How does a small helical protein grip a surface that mixes exposed hydrophobic side chains with charged groups and bare loop backbone? It has to cover the greasy parts without leaving polar atoms cut off from both water and a partner. That is the problem an exonuclease domain-containing protein from Actinoplanes poses for this 88-residue minibinder. Every structure and binding outcome here comes from computation rather than experiment.

Target sequence: MIVIFDLEYTTWVGAQDRGWTGADEFREIVQIGAVRVDPVTLALDGEFEVLVQPVRNPRLSAFFQQLTGISQDAITERGVGFAEALDLFLKFCDGGYALSYGNDMVILGENLVLQYPPGRRTAGPLPPFVNIRPYLNRVLPSTVPLAAGSLAGALGRPGPIESNHDALEDCHSILETLRHLREMGLPIFDLTAAPSAGPP

Starting binder, the first running best: MTEEEFWDRVDQISDLEMKAALIMAFLKPLYKAQGGKRIFSKRLLEELDETYEKIKEKYEKTKALLLKFDLEDIIKVIENHMKRILGR

Predicted structure:
């Protein structure tokens, strides 16, 4: 099985342009979404979603809440600690490759320092991570300007035209895009094998 | 977390970009806790520098334009942290 995952993390007006270099600007994970998929058939095997209560910036900015639709109340009611969330996510991956549209593994790495308790080991090994954006953009150049959640809709497949910035919806958008490419005979690479170093 | 605990965590990471992220995420809170003083271990600074040089080498060897753009973003983040936190 392979996994497609997506993260939503704390942000503020202008934070991306600053590279999160503002004094208290950290990219703390607030949502992990994932789908587990058969790499041969692209059949959905399972879904995963968890909300995470950040610790360094425990109150979500208005900008983040508007962008993602994730409210402070939702985090208060359903948010878990990052260590629990990561352990559940790793269990869901079950050693499969973890694909993302972007460098989401970098954000996970940051959060292993920001939110994971010192001295605690992860419940299992980290899976191999692959940023598929360059591969997907090469095969289908019209996707270059698109966010993950906008991919499927832009291709006329089920999904929103404009991303709602929901991690699980974004995973389904990515999956639907991979299915579209397979139907066209234009796969990004062999999903059953370890991906080669970047596109030619 | 202590620096020893940090190195234990780094030892679990083989991904070059993820390693850089761990180091930068460790440096920023430490810098703030020190009141903006640039007191960092030689090992920590050497590991960041080595990781940065390896990412730059990967960038120079990469011929695919879109992969270069992803690497440029990571390089920019590292360079901004070096400038603001390390005074480089």
């Amino acid at each position: 099985m392979i996994v497609i995952f997506d993260l939503e993390y704390t942000t503020w007006v202008g934070a991306q342009d600053r590279g999160w270099t503002g004094a208290d600007e950290f990219r703390e994970i607030v949502q992990i979404g994932a789908v587990r998929v058969d790499p041969v058939t692209l059949a959905l095997d399972g879904e995963f979603e968890v909300l995470v209560q950040p610790v360094r910036n425990p109150r979500l900015s208005a900008f983040f809440q508007q962008l993602t639709g994730i409210s402070q109340d939702a985090i208060t009611e359903r948010g878990v600690g990052f260590a629990e969330a990561l352990d559940l996510f790793l269990k869901f991956c079950d050693g499969g490759y973890a694909l993302s549209y972007g460098n989401d593994m970098v954000i996970l790495g940051e959060n292993l320092v920001l939110q994971y308790p010192p001295g605690r080991r992860t419940a299992g090994p980290l899976p191999p991570f692959v940023n598929i954006r360059p591969y997907l953009n090469r095969v289908l150049p019209s996707t270059v300007p698109l966010a993950a959640g906008s991919l499927a809709g832009a291709l006329g497949r089920p999904g929103p035209i404009e991303s709602n910035h929901d991690a699980l919806e974004d995973c389904h958008s990515i999956l639907e895009t991979l299915r579209h490419l397979r139907e066209m005979g234009l796969p990004i690479f062999d999903l059953t094998a370890a991906p080669s170093a970047g596109p030619p | 977390m202590t620096e020893e605990e940090f190195w234990d965590r780094v030892d679990q990471i083989s991904d070059l970009e993820m390693k850089a992220a761990l180091i930068m995420a460790f440096l920023k809170p430490l810098y703030k806790a020190q009141g903006g003083k640039r007191i960092f271990s030689k090992r920590l600074l050497e590991e960041l520098d080595e990781t940065y040089e390896k990412i730059k080498e990967k960038y120079e060897k990469t011929k695919a334009l879109l992969l270069k753009f992803d690497l440029e973003d990571i390089i920019k983040v590292i360079e901004n942290h070096m400038k603001r936190i390390l005074g480089r």

What does M18F do in the binder's second helix? Predicted binding is sharply reduced. The methionine rests against target L126 and F129, whereas the variant cannot be placed reliably. A rigid ring may not fit where a flexible chain does.

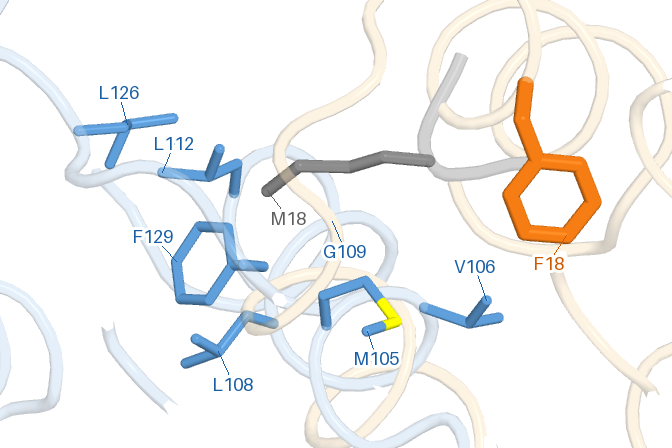
M18F laid onto the earlier pose, with the old side chain gray, the new one orange and target residues, including L126 and F129, blue. Each close-up shows one of several predicted models, with close polar atoms joined by dashes; some don't hold up in repeat predictions, and the text doesn't count them.

How does D70N fare in the fourth helix? Predicted affinity falls steeply. The aspartate hydrogen-bonds to target N131, and with asparagine no dependable binding mode emerges. Since the shapes are similar, the charge or the second acceptor oxygen probably matters.

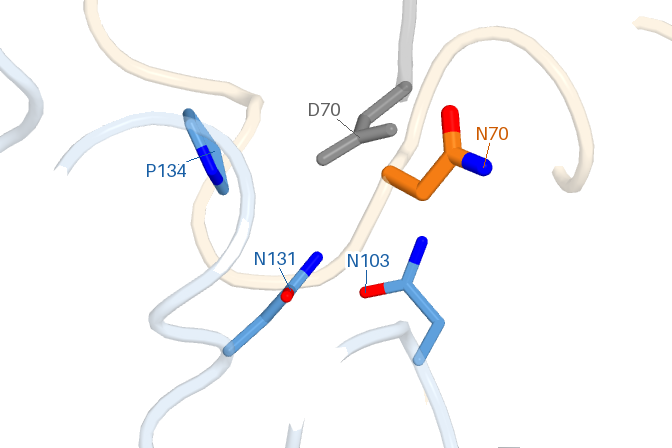
D70N on the earlier pose, beside target N103, N131 and P134.

What about the reverse exchange further along that helix, N80D? It is predicted to be strongly deleterious. The asparagine only grazes target R18 and T21, and the variant's placement is uncertain. Such light contact does not explain the loss.

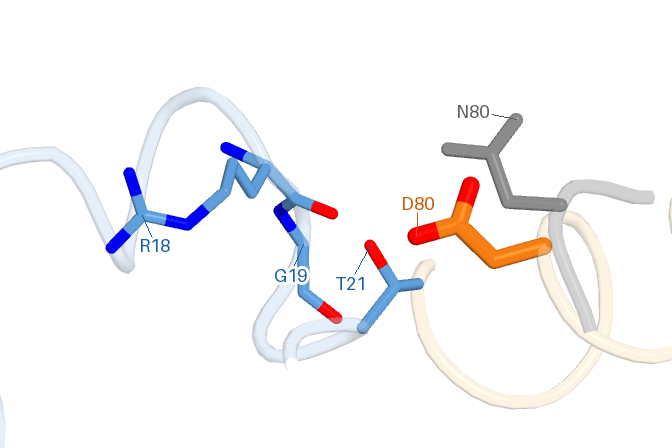
N80D on the earlier pose, near target R18, G19 and T21.

What follows from L22I/K28L in the second helix? The variant is expected to be a much weaker binder, and has no reliable pose. Binder L22 lies against target G109 and V113, while K28 touches target F26 and hydrogen-bonds to the backbone of W20, G22 and E25. A leucine side chain cannot make those bonds, though this round cannot apportion blame.

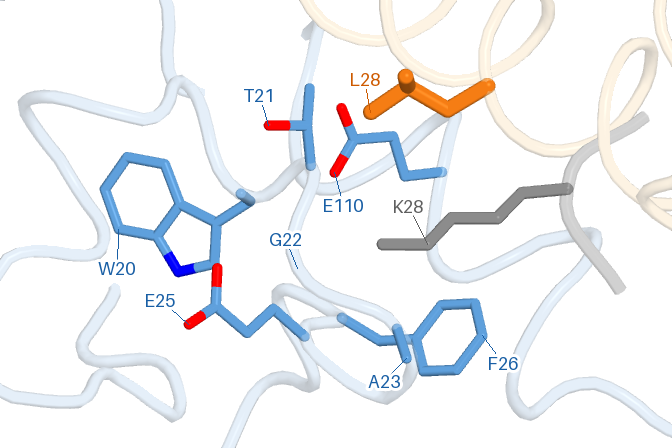
K28L on the earlier pose, with target W20, G22, E25 and F26.

How does L65E, in the fourth helix, compare with the start? Predicted binding is greatly improved, and this becomes the running best. The leucine has no steady partner, but the glutamate leans on target Y135. The pose shifts: binder I13 reaches target L126 and binder K28 bonds to the backbone of G19, while binder R9 and A21 give up some contacts. The benefit may come from this resettling as much as from the glutamate's own contact.

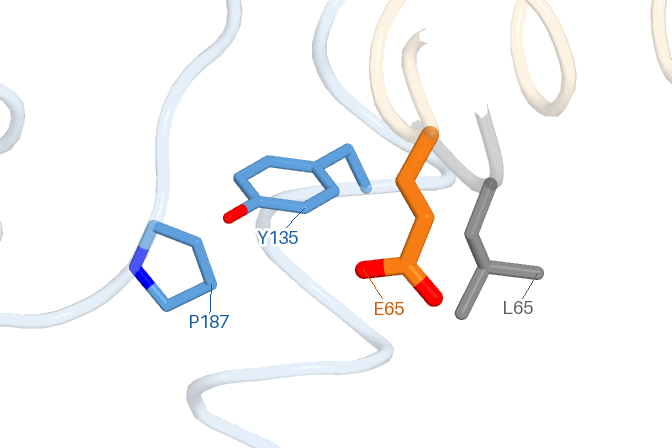
L65E near target Y135 and P187, with the old binder laid onto the new pose.

With E65 carried forward, what does I13L do in the loop after the first helix? Predicted affinity drops sharply. The isoleucine meets target L126, while the leucine variant finds no convincing position. The two are isomers, so side-chain shape is the likely issue.

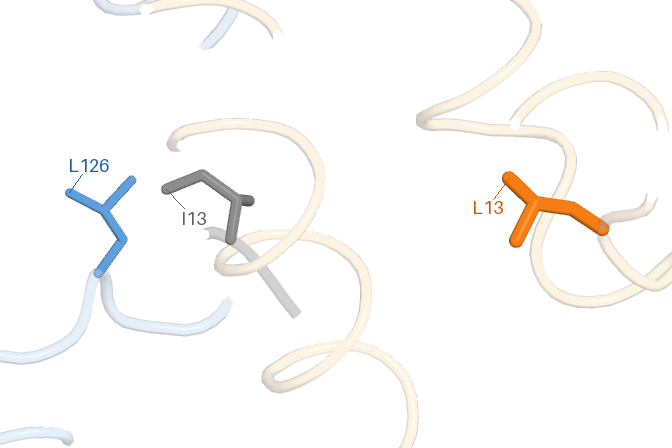
I13L on the earlier pose, next to target L126.

What happens with L66N in the fourth helix? Predicted binding is reduced. Leucine nestles among target I132, Y135 and F189; asparagine keeps the aromatic neighbors but loses I132. A polar amide seems a poorer match for this hydrophobic patch.

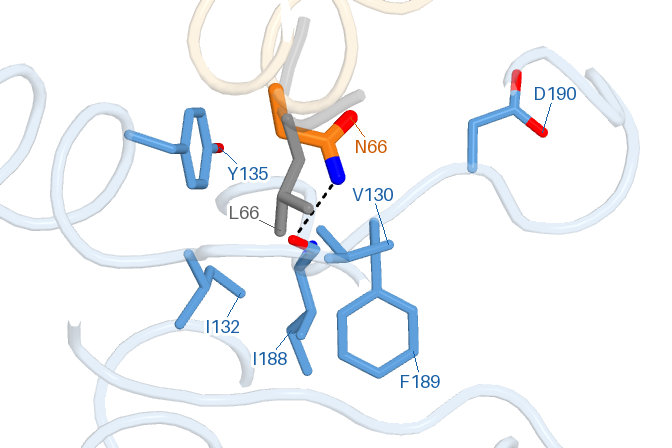
L66N among target I132, Y135 and F189.

And L22I as a single substitution in the running best? It is predicted to be highly deleterious. Leucine touches target G109 and L112, whereas isoleucine touches G109 and V113. The binder shifts, and its K28 and K32 lose their bonds to the backbone of target G19 and E25. Branching closer to the main chain may change how the helices sit together.

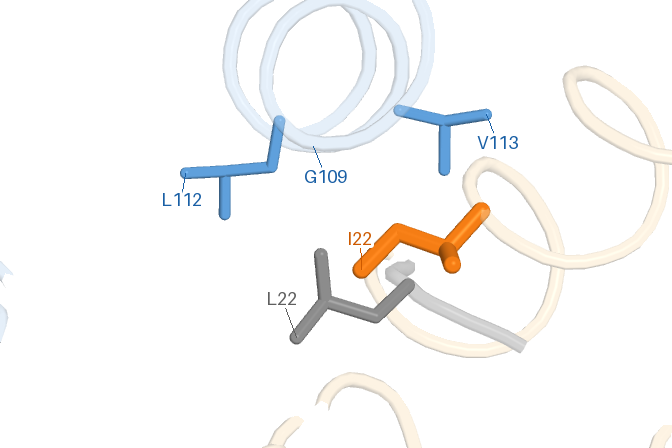
L22I facing target G109, L112 and V113.

Does L45I, in the third helix, make a difference? Predicted affinity falls a long way. Neither residue contacts the target consistently, yet the same lysine bonds vanish and binder F69 leaves target P134, despite new contacts from the second helix. The effect is presumably indirect, through the binder's own packing.

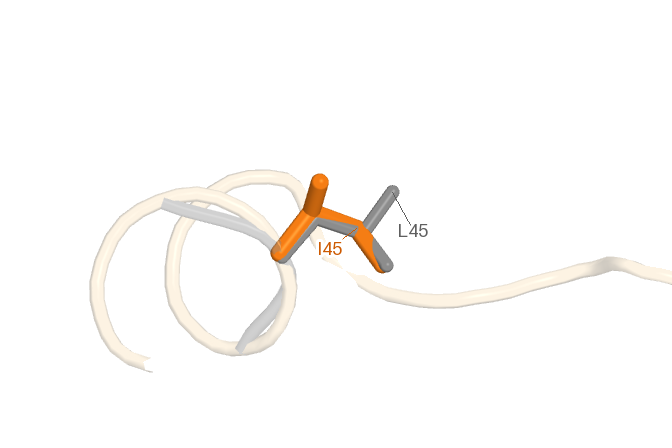
L45I with the old binder laid onto the new pose and no target residue near enough to draw.

How does F69L fare in the fourth helix? A far weaker binder is expected. The ring lies against target P134, Y135 and R138, while leucine holds none of them. The pose moves and both lysine bonds are lost again. This surface appears to need the ring's reach and breadth.

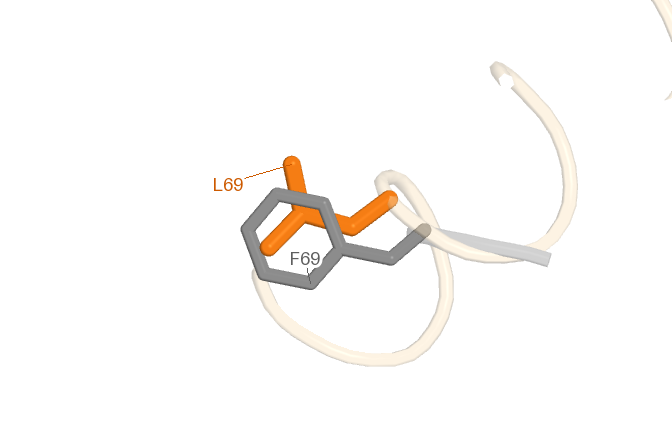
F69L with the old binder laid onto the new pose and no target residue in drawing range.

What does D73N bring, one turn further on? Predicted affinity rises, and N73 joins E65 in the running best. Both side chains hydrogen-bond to target N103 and N131 and touch P134, so contacts do not explain the gain. A neutral amide may cost less to withdraw from water.

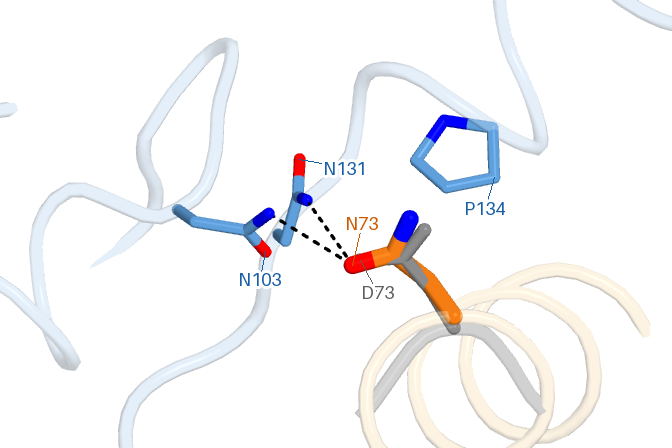
D73N with target N103, N131 and P134.

What comes of adding positive charge to the first and fourth helices with E5R/L66K? Predicted binding is heavily reduced, and no trustworthy pose remains. Binder E5 had rested on target P118, and L66 on I132, Y135 and F189. A charge in that hydrophobic patch is a plausible culprit, consistent with L66N, but neither substitution is tested alone.

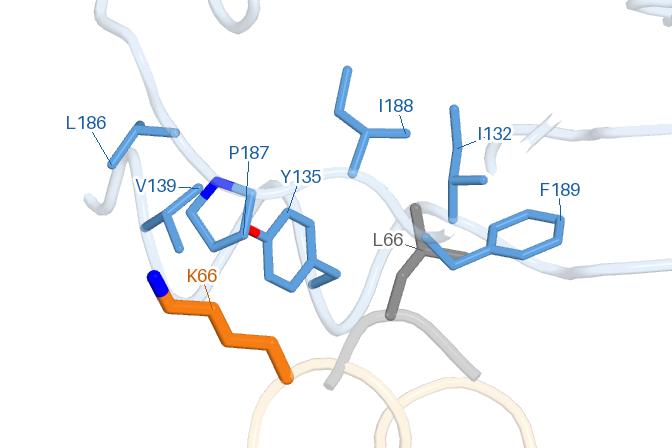
L66K on the earlier pose, among target I132, Y135 and F189.

How does the second helix take A21F/P29A? The pair is predicted to be beneficial and enters the running best. Alanine 21 touches target M105, and phenylalanine extends to V106 as well. Proline 29 only brushes target F26, and its replacement has no lasting contact. Elsewhere, binder F26 gains target V113 and binder K32 gains target F26, while N73 loses its bond to target N131. Wider hydrophobic cover, a more regular helix without proline, or both could be responsible.

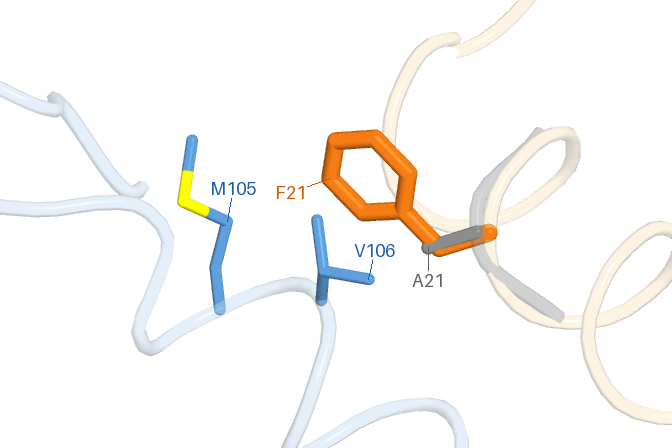
A21F against target M105 and V106.

What does T62E do in the loop before the fourth helix? Predicted affinity falls. Threonine has no regular target partner, and glutamate merely skims target P199. As the pose shifts, binder R9 and M18 gain contacts, but Q12, I13 and F21 part from target R121, L126 and M105, respectively, apparently a poor trade.

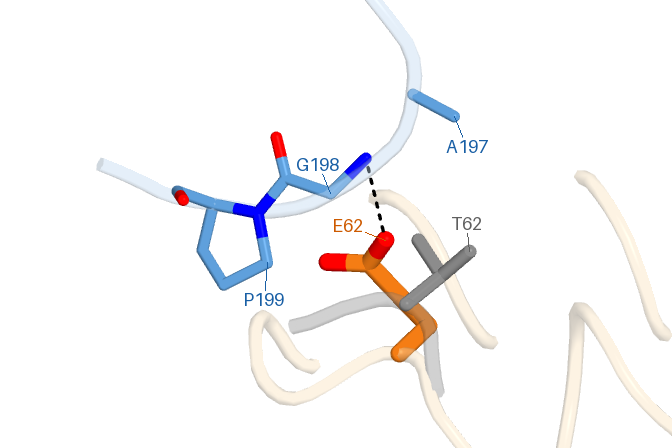
T62E near target A197, G198 and P199, with the old binder laid onto the new pose.

And what of Q12I in the first helix? Predicted binding is greatly reduced. Glutamine lies along target R121, whereas isoleucine meets Y116 in an altered pose. Binder E5 leaves target P118, and binder R9 exchanges its bonds to the backbone of P117 and R120 for one to V113. Loosening the hold on this loop probably outweighs the new hydrophobic contact.

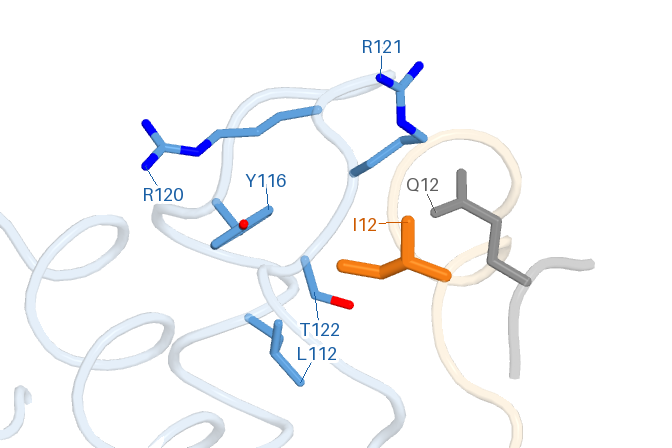
Q12I beside target Y116, R120 and R121.

The best design overall carries A21F/P29A/L65E/D73N. Its interface is confidently modelled, and it is expected to be a much stronger binder than the start.

Final sequence: MTEEEFWDRVDQISDLEMKAFLIMAFLKALYKAQGGKRIFSKRLLEELDETYEKIKEKYEKTKAELLKFDLENIIKVIENHMKRILGR

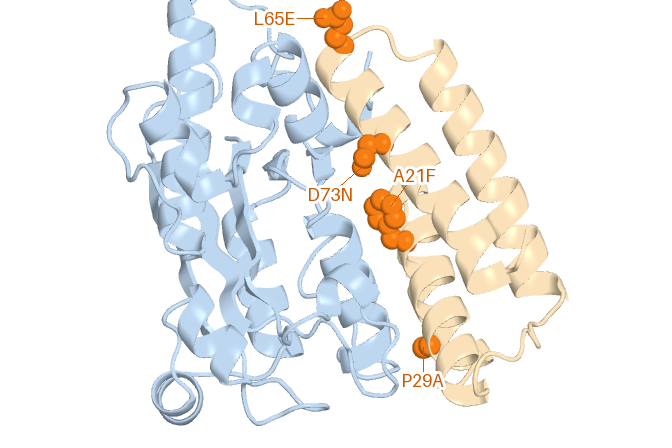
The final complex, with the target pale blue, the binder pale orange and the A21F/P29A/L65E/D73N side chains as orange spheres.

Against this target, the predictions favor closely fitted hydrophobic side chains. Binder F21, introduced together with A29, covers target M105 and V106; L22 lies over G109, L112 and V113; and I13 and the flexible M18 meet L126. In the fourth helix, they favor leucine at 66 for target I132, Y135 and F189, an aromatic ring at 69 over P134 and Y135, and glutamate rather than leucine at 65.

The polar preferences depend on position: aspartate at binder 70 beside target N131, but asparagine at 73 beside N103. Long, basic side chains at binder 9, 28 and 32 donate hydrogen bonds to the target's loop backbone. The predictions argue against making position 66 polar, enlarging 18 to a ring, shrinking 69, putting isoleucine at 12 or adding acids at 62 and 80. They also warn against treating leucine and isoleucine as interchangeable, even away from the interface.